The binder covered a surface built from the loops of a gamma carbonic anhydrase family protein. Tyrosines and tryptophans lined one part of this target surface, leucines and isoleucines another, and among them lay serines, amide side chains and aspartates.

The target sequence was: MIRSYQGKTPKIHPTAWGSEAAYVVGDVEIGEYSSVWPGTVIRGDTIKITLGNYVDIQDNCVLHADSDALYEDYVSLGHGVTSHAKHIKTNCLIGNGATLNDGVILGELSIVASGAVVLEK

The starting design, a minibinder of 73 residues, was: GVRRFEADIEADGDRMPIAFEVDADASLEDQGRVVAEAMQRFLRQAVEQGKPSPEFRRAIRDFFADVAEEILQ

This is the structural model for those sequences.
């Protein structure tokens, strides 16, 4: 489900796929061939969240942040990830159930173990 | 040593074999780079071969998630 908030409507590339059971609201951009799976909430209500190309946000994730956030191309979030990350660089792979606290920046090619709690930098 | 990873990805009536190798003696960073480059290559290959379904791309990503967890251990 796609919802506008305060005059901002998610901009989703035609090749991207989002489940009808996902909730994408506000200032959100989603690039080519990216996927958003059931139960996921992406909330760009006071900030902008940008997903690049080939980004995979699996089931039951929560994406929010206190400042604008960028998920670069080829980033994958496993099931049940809660992310307040500011910047996840290309090809990061975040295991199921991980928590990325506010302000987290992950360098390219980072692999976060399932269930991990990642603190700011 | 060399570690070989392979799978036959099937979803939505489409299929694609995946195979690549990783130098198990390389640093974790170098191994991660090889895994990431392989994932990018096979995701693009699926689109180029007309298999763009989100289920098919997810199956590819699930395989690479398993590889990544195995390397981290």
């Amino acid at each position: 489900m796609i919802r506008s908030y305060q005059g901002k409507t998610p901009k989703i590339h035609p090749t991207a796929w989002g489940s009808e059971a996902a909730y994408v609201v506000g200032d959100v951009e989603i690039g080519e061939y990216s996927s958003v799976w059931p139960g996921t909430v992406i909330r760009g209500d006071t900030i902008k969240i940008t997903l690049g190309n080939y980004v995979d946000i699996q089931d039951n994730c929560v994406l929010h942040a206190d400042s604008d956030a960028l998920y670069e191309d080829y980033v994958s979030l496993g099931h049940g990830v809660t992310s307040h990350a500011k910047h996840i660089k290309t090809n990061c792979l975040i295991g199921n159930g991980a928590t990325l606290n506010d302000g987290v920046i992950l360098g390219e090619l980072s692999i976060v173990a399932s269930g991990a709690v990642v603190l700011e930098k | 040593g060399v570690r070989r990873f392979e799978a036959d990805i099937e979803a939505d009536g489409d299929r694609m074999p995946i195979a690549f190798e990783v130098d198990a003696d390389a640093s974790l960073e170098d191994q991660g780079r090889v895994v990431a480059e392989a994932m990018q290559r096979f995701l693009r290959q699926a689109v180029e071969q007309g298999k763009p379904s989100p289920e098919f791309r997810r199956a590819i990503r699930d395989f690479f998630a398993d590889v990544a967890e195995e390397i981290l251990q």

Every structure and outcome described here reflects a computed picture of the interface, and none was measured in a laboratory.

The binder met the target with two helices. The first ran from the target's Leu109 and Asn91 past Tyr74 to Tyr33 and Tyr54. The second reached from the target's Trp17 and Trp37, across a polar stretch around Asp56, Gln58 and Ser76, to Leu93 and Ile111. Each trial made one mutation in the incumbent, the best design up to that point, and was judged against it.

Trial 1 put histidine in place of Ala65, in the binder's second helix, and computed binding went up. Alanine had rested against the target's Leu93. Histidine kept that contact and also reached the target's Ser76, lying against it and forming a hydrogen bond. Its ring, able both to pack and to make polar contacts, probably suited this border between a hydrocarbon side chain and a hydroxyl. The mutation was carried forward.

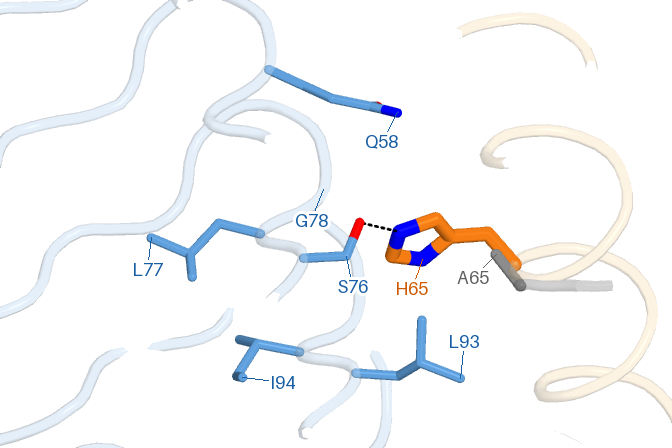
Histidine (orange) in place of the binder's Ala65 (gray), with target residues in blue, including Gln58, Ser76 and Leu93. In every panel, a dashed line is a polar contact in that particular model; the text goes by what most predictions agree on, which may be fewer bonds.

In trial 2, leucine in place of Arg44, in the first helix, gave a large predicted loss. Both side chains lay against the target's Tyr74, so the contacts did not explain the result. Arginine can interact favorably with an aromatic ring through its flat, charged end, and leucine may have lacked something of that kind.

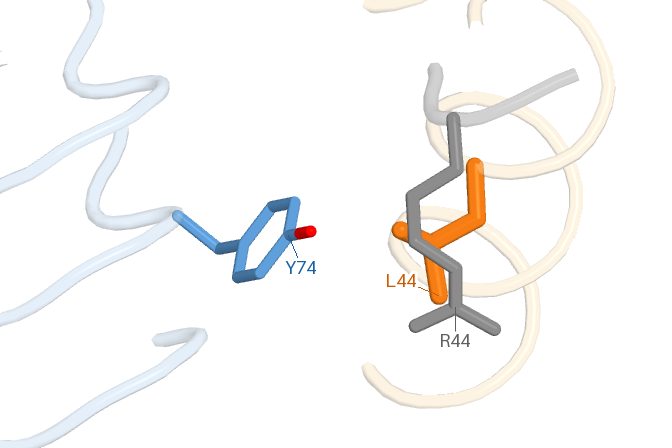
Leucine in place of the binder's Arg44, beside the target's Tyr74.

Glutamine in place of Asp62, in the second helix, came out behind in the prediction for trial 3. Aspartate had formed a hydrogen bond with the target's Gln58, whereas glutamine only grazed Gln58 and His79. The binder's Arg58 also lost its contact with Gln58. Glutamine is a capable hydrogen-bonding partner, but its extra length may have put the polar group in an unhelpful place.

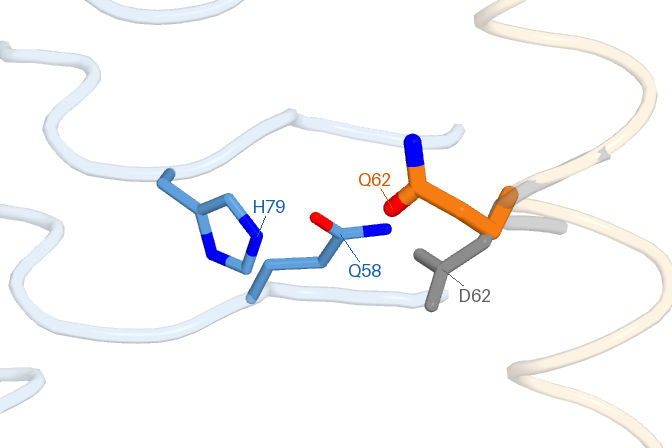
Glutamine in place of the binder's Asp62, with the target's Gln58 and His79.

Trial 4, glycine in place of Pro54 near the start of the second helix, was predicted to destabilize the complex greatly. Proline had sat against the target's Trp17, and with glycine the binder could no longer be placed reliably. Proline offers a nonpolar ring and restrains the backbone, while glycine does neither, so either loss could have mattered.

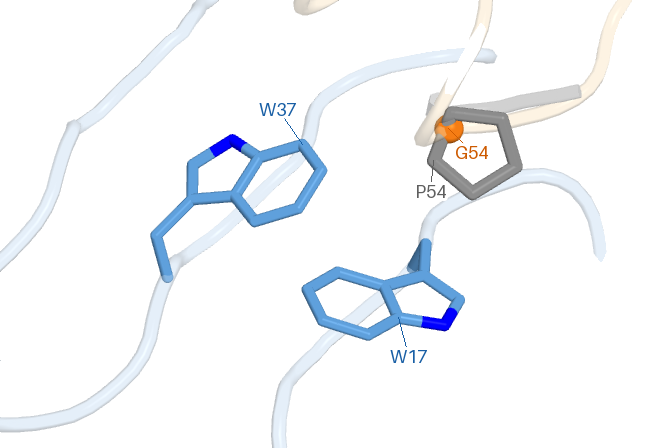
Glycine in place of the binder's Pro54, with the target's Trp17 and Trp37.

With methionine in place of Glu69 in trial 5, computed binding went down. Late in the second helix, glutamate had made a hydrogen bond to the target's Ser114. Methionine merely brushed the target's Gly95 and the stretch from Ile111 to Ser114, and some packing elsewhere disappeared. A defined polar contact seemed to be worth more here than loose contact over a wider area.

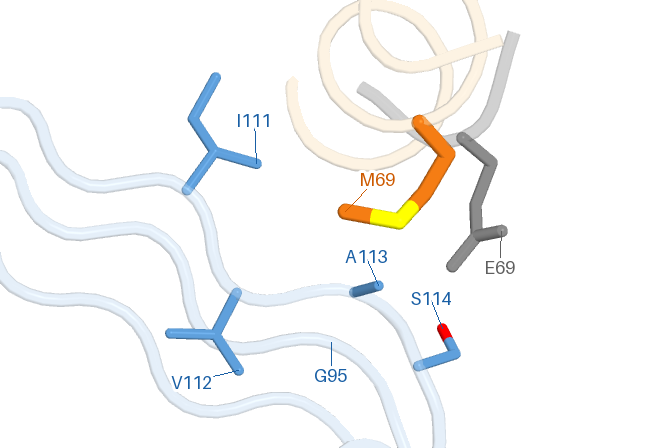
Methionine in place of the binder's Glu69, with the target's Gly95 and Ile111 through Ser114.

Trial 6 placed tyrosine in the second helix in place of Arg57, for a predicted loss. Arginine had both leaned on the target's Tyr33 and donated a hydrogen bond to its backbone. Tyrosine preserved only the packing. New hydrogen bonds appeared elsewhere, from the binder's Arg58 and Arg61, but apparently did not make up for what was lost.

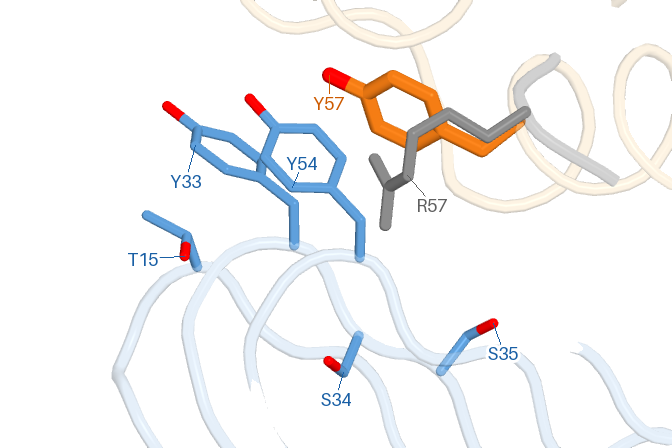
Tyrosine in place of the binder's Arg57, near the target's Tyr33, Ser35 and Tyr54.

In trial 7, leucine in place of Ala68, also in the second helix, came out behind in the prediction. Leucine touched the target's Ile111, as alanine had, and found no new partner. Meanwhile the binder's Ala36 parted from the target's Leu109, and its Arg58 from the target's Gln58. The added bulk may have shifted the helices where a methyl group already fitted.

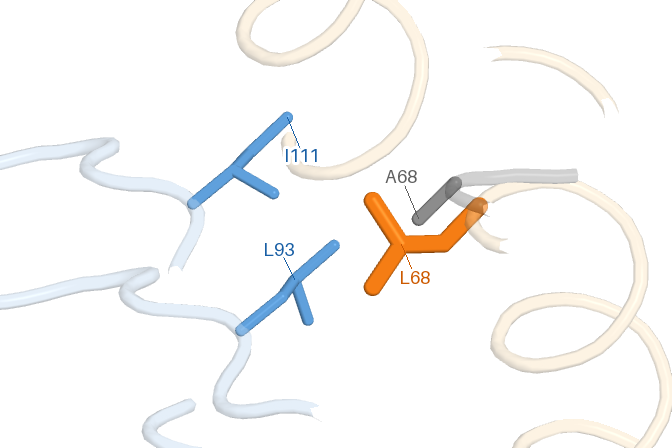
Leucine in place of the binder's Ala68, with the target's Leu93 and Ile111.

Arginine in place of Met39, in the first helix, sent computed binding sharply down in trial 8. Arginine retained methionine's contact with the target's Leu93 and added a hydrogen bond to the backbone of the target's Tyr74. However, the binder's Ala36, Pro52 and Arg58 all lost packing. Accommodating a large, charged group beside a leucine plausibly cost more than the new bond returned.

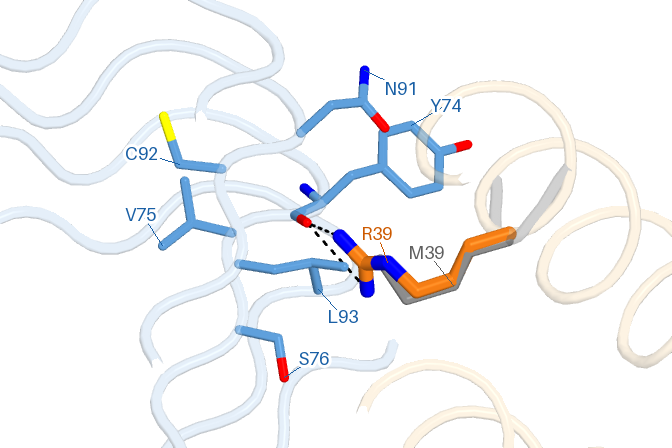
Arginine in place of the binder's Met39, among the target's Tyr74, Ser76, Asn91 and Leu93.

Trial 9 put asparagine in place of Arg61, midway along the second helix, and produced a large predicted gain. Arginine had formed hydrogen bonds to the target backbone at Tyr54 and Tyr74 and had pressed against Asp56 and Ser76. Asparagine kept only the contact with Asp56, so the contacts alone did not account for the gain. Confining a long, charged side chain and stripping away its water is costly, and a short neutral one may have avoided that cost. This design became the incumbent.

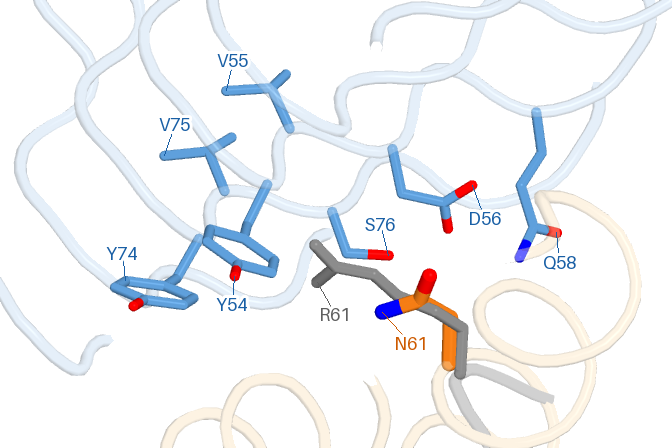
Asparagine in place of the binder's Arg61, with the target's Tyr54, Asp56, Tyr74 and Ser76.

Phenylalanine in place of Arg58, a turn earlier in that helix, was predicted to destabilize the complex in trial 10. Arginine had lain against the target's Trp37 and Gln58 while forming a salt bridge with Asp59. Phenylalanine kept the packing and extended it to the target's His79, but could not pair with a charge. Hydrogen bonds from the binder's Arg57 and Asp62 vanished too, suggesting that this polar network mattered more than added aromatic contact.

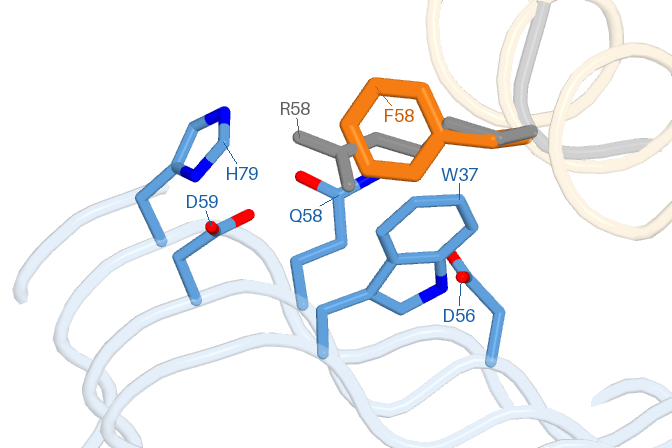
Phenylalanine in place of the binder's Arg58, with the target's Trp37, Gln58, Asp59 and His79.

In trial 11, leucine in place of Ala36, in the first helix, came out ahead in the prediction. Alanine had touched the target's Asn91 and Leu109, with a hydrogen bond from its own backbone to Asn91. Leucine preserved all of this and also reached the target's Leu93, Ser110 and Ile111. It probably filled a largely nonpolar space that alanine had left open, and it joined His65 and Asn61 in the incumbent.

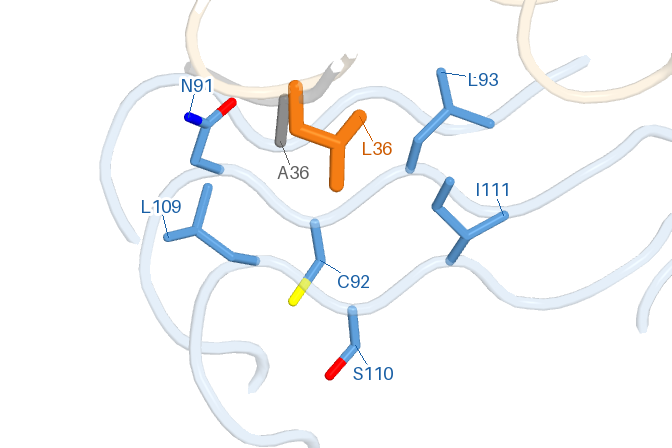
Leucine in place of the binder's Ala36, among the target's Asn91, Leu93, Leu109, Ser110 and Ile111.

Trial 12 tried phenylalanine in place of Leu36, and computed binding went down. The ring contacted much the same patch of the target, exchanging Ser110 for Cys92, but the backbone hydrogen bond to the target's Asn91 was gone. The binder's neighboring Glu37 also came away from the target's Leu109. A larger, rigid side chain may have kept the helix from settling as it had with leucine.

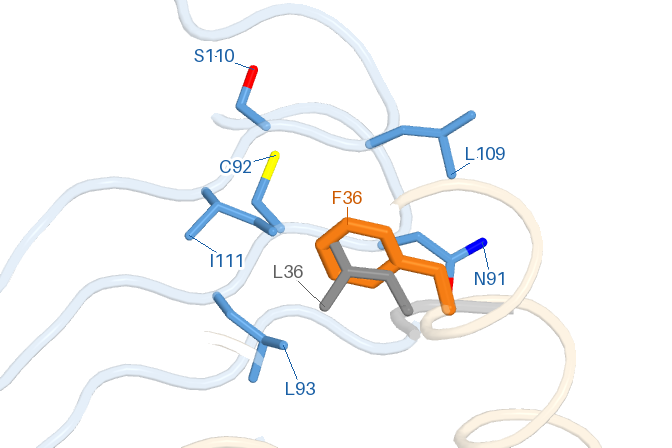
Phenylalanine in place of the binder's Leu36, with the target's Asn91, Cys92, Leu93, Leu109 and Ile111.

Aspartate in place of His65 brought a large predicted loss in trial 13. Histidine had linked the second helix to the target's Ser76 by a hydrogen bond and to Leu93 by packing. With aspartate, the prediction settled on no dependable arrangement, so new contacts could not be read. A negative charge was probably unwelcome beside that leucine, where both alanine and histidine had been accommodated.

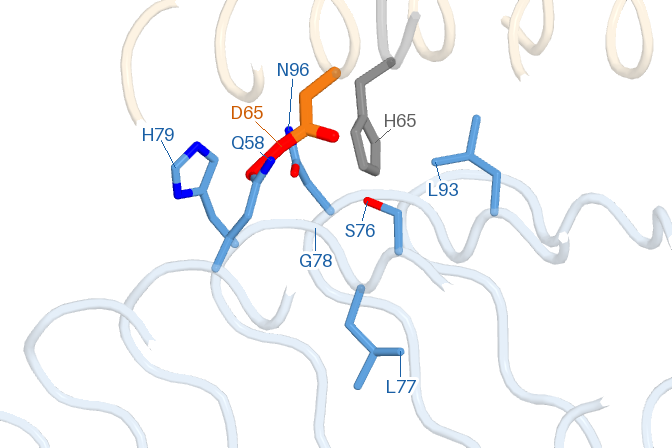
Aspartate in place of the binder's His65, near the target's Gln58, Ser76, His79 and Leu93.

In trial 14, methionine in place of Glu55, early in the second helix, left computed binding about level. Glutamate had scarcely reached the target's Trp37, while methionine settled against it. Although methionine often pairs well with aromatic rings, the closer contact brought no clear predicted benefit, and Glu55 stayed.

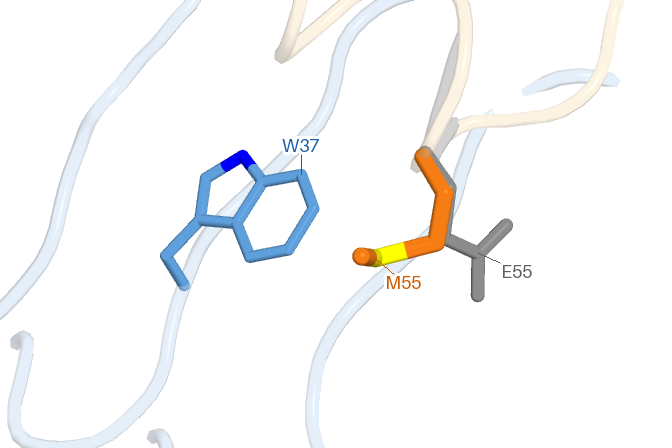
Methionine in place of the binder's Glu55, beside the target's Trp37.

Trial 15, aspartate in place of Glu69, made little difference to the prediction. The shorter acid still formed the hydrogen bond from the second helix to the target's Ser114. Together with the methionine result, this suggested that a carboxylate able to reach the serine mattered more than exact length. The incumbent kept its glutamate.

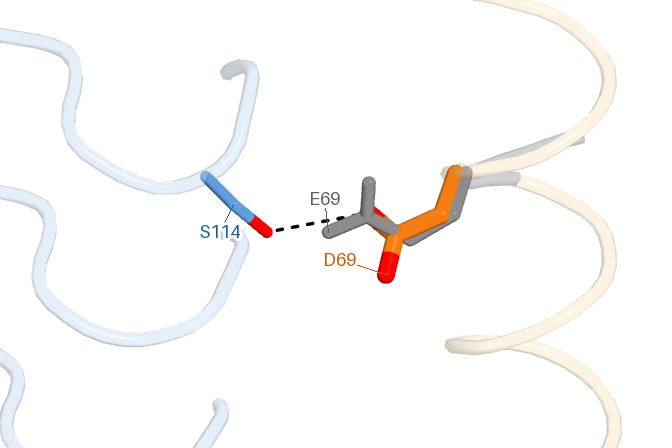
Aspartate in place of the binder's Glu69, beside the target's Ser114.

Glutamine in place of Leu36 was predicted to destabilize the complex in trial 16. Like leucine, it touched the target's Leu93, Leu109 and Ile111 and kept the backbone bond to Asn91. It also added hydrogen bonds to the target backbone at Asn91, Leu109 and Ser110. An amide gives up bonds with water to make such contacts, so they may have earned less than leucine's nonpolar burial.

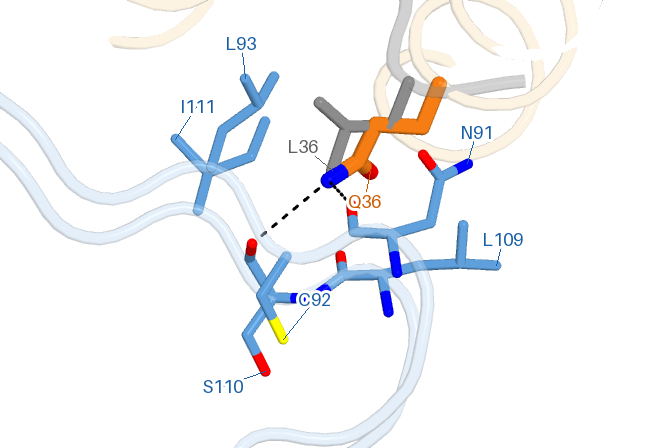
Glutamine in place of the binder's Leu36, with the target's Asn91, Leu93, Leu109, Ser110 and Ile111.

With phenylalanine in place of Glu37 in trial 17, computed binding was essentially unchanged. Both side chains rested on the target's Leu109. That an acid and an aromatic ring fared alike suggested that this position in the first helix made few chemical demands. The mutation was not retained.

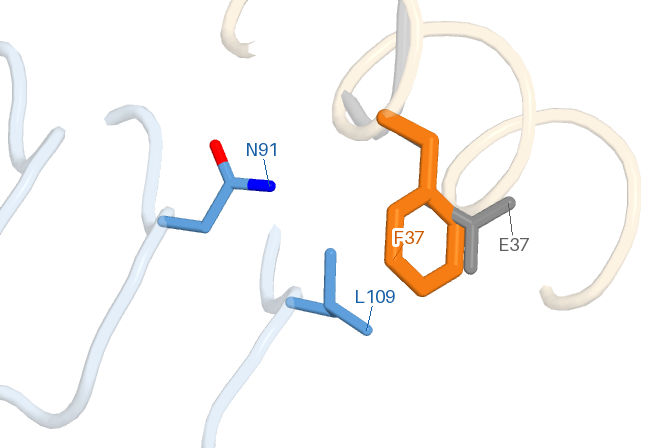
Phenylalanine in place of the binder's Glu37, with the target's Asn91 and Leu109.

Trial 18 put asparagine in place of Met39, and the design came out about even in the prediction. Methionine had touched the target's Leu93, whereas asparagine found no lasting partner. Nearby packing along the first helix thinned, while the binder's Asn61 gained a hydrogen bond to the target's Asp56. Methionine stayed, but its contact appeared dispensable, so the earlier predicted loss with arginine more likely arose from charge or bulk.

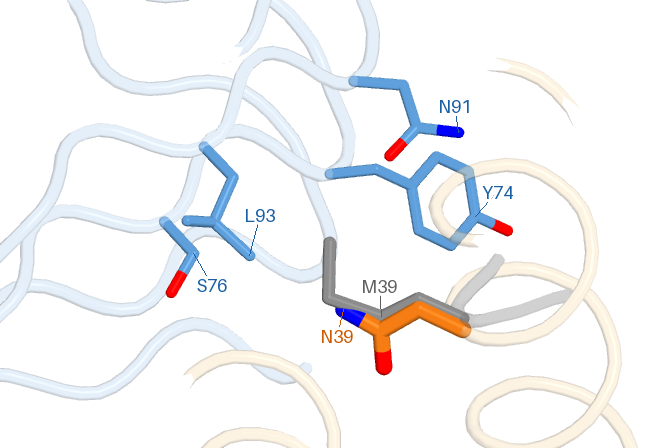
Asparagine in place of the binder's Met39, with the target's Tyr74, Ser76, Asn91 and Leu93.

The best design overall was the one made in trial 11, carrying histidine in place of Ala65, asparagine in place of Arg61 and leucine in place of Ala36. It came out far ahead of the starting design in the prediction, and its interface was modelled with confidence.

Its sequence was: GVRRFEADIEADGDRMPIAFEVDADASLEDQGRVVLEAMQRFLRQAVEQGKPSPEFRRAINDFFHDVAEEILQ

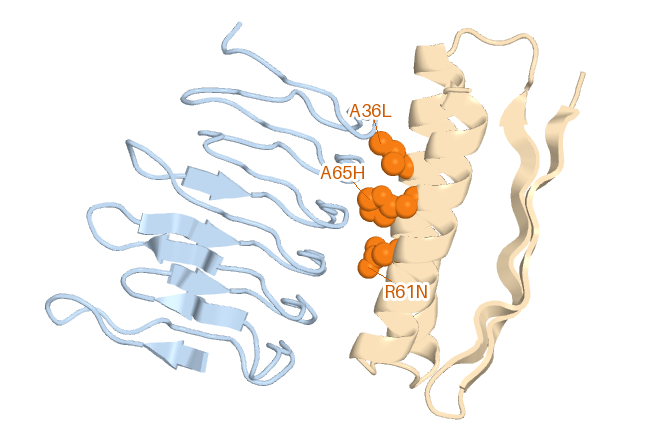
The whole final complex, with the target in pale blue, the binder in pale orange and the side chains that differ from the start as orange spheres.

Against this target, the predictions favored carefully sized side chains over the patch formed by its Leu93, Leu109 and Ile111. At binder position 36, leucine was preferred to the smaller alanine, the bulkier phenylalanine and the polar glutamine, while position 68 did better with alanine than with leucine. Histidine suited position 65, where it could reach both Leu93 and Ser76 of the target. At position 61, facing the target's Asp56, short and neutral asparagine was strongly preferred to arginine.

Elsewhere the predictions favored keeping the binder's Pro54 against the target's Trp17, and its arginines at 44, 57 and 58 against the target's Tyr74, Tyr33 and Trp37 respectively, with Arg58 also paired to the target's Asp59. They favored aspartate at binder position 62 for the target's Gln58, and either acid at 69 for the target's Ser114. Binder positions 37 and 55 tolerated the replacements tried. The choices most strongly disfavored were leucine at 44, glycine at 54, and a charged side chain near the target's Leu93, whether arginine at 39 or aspartate at 65.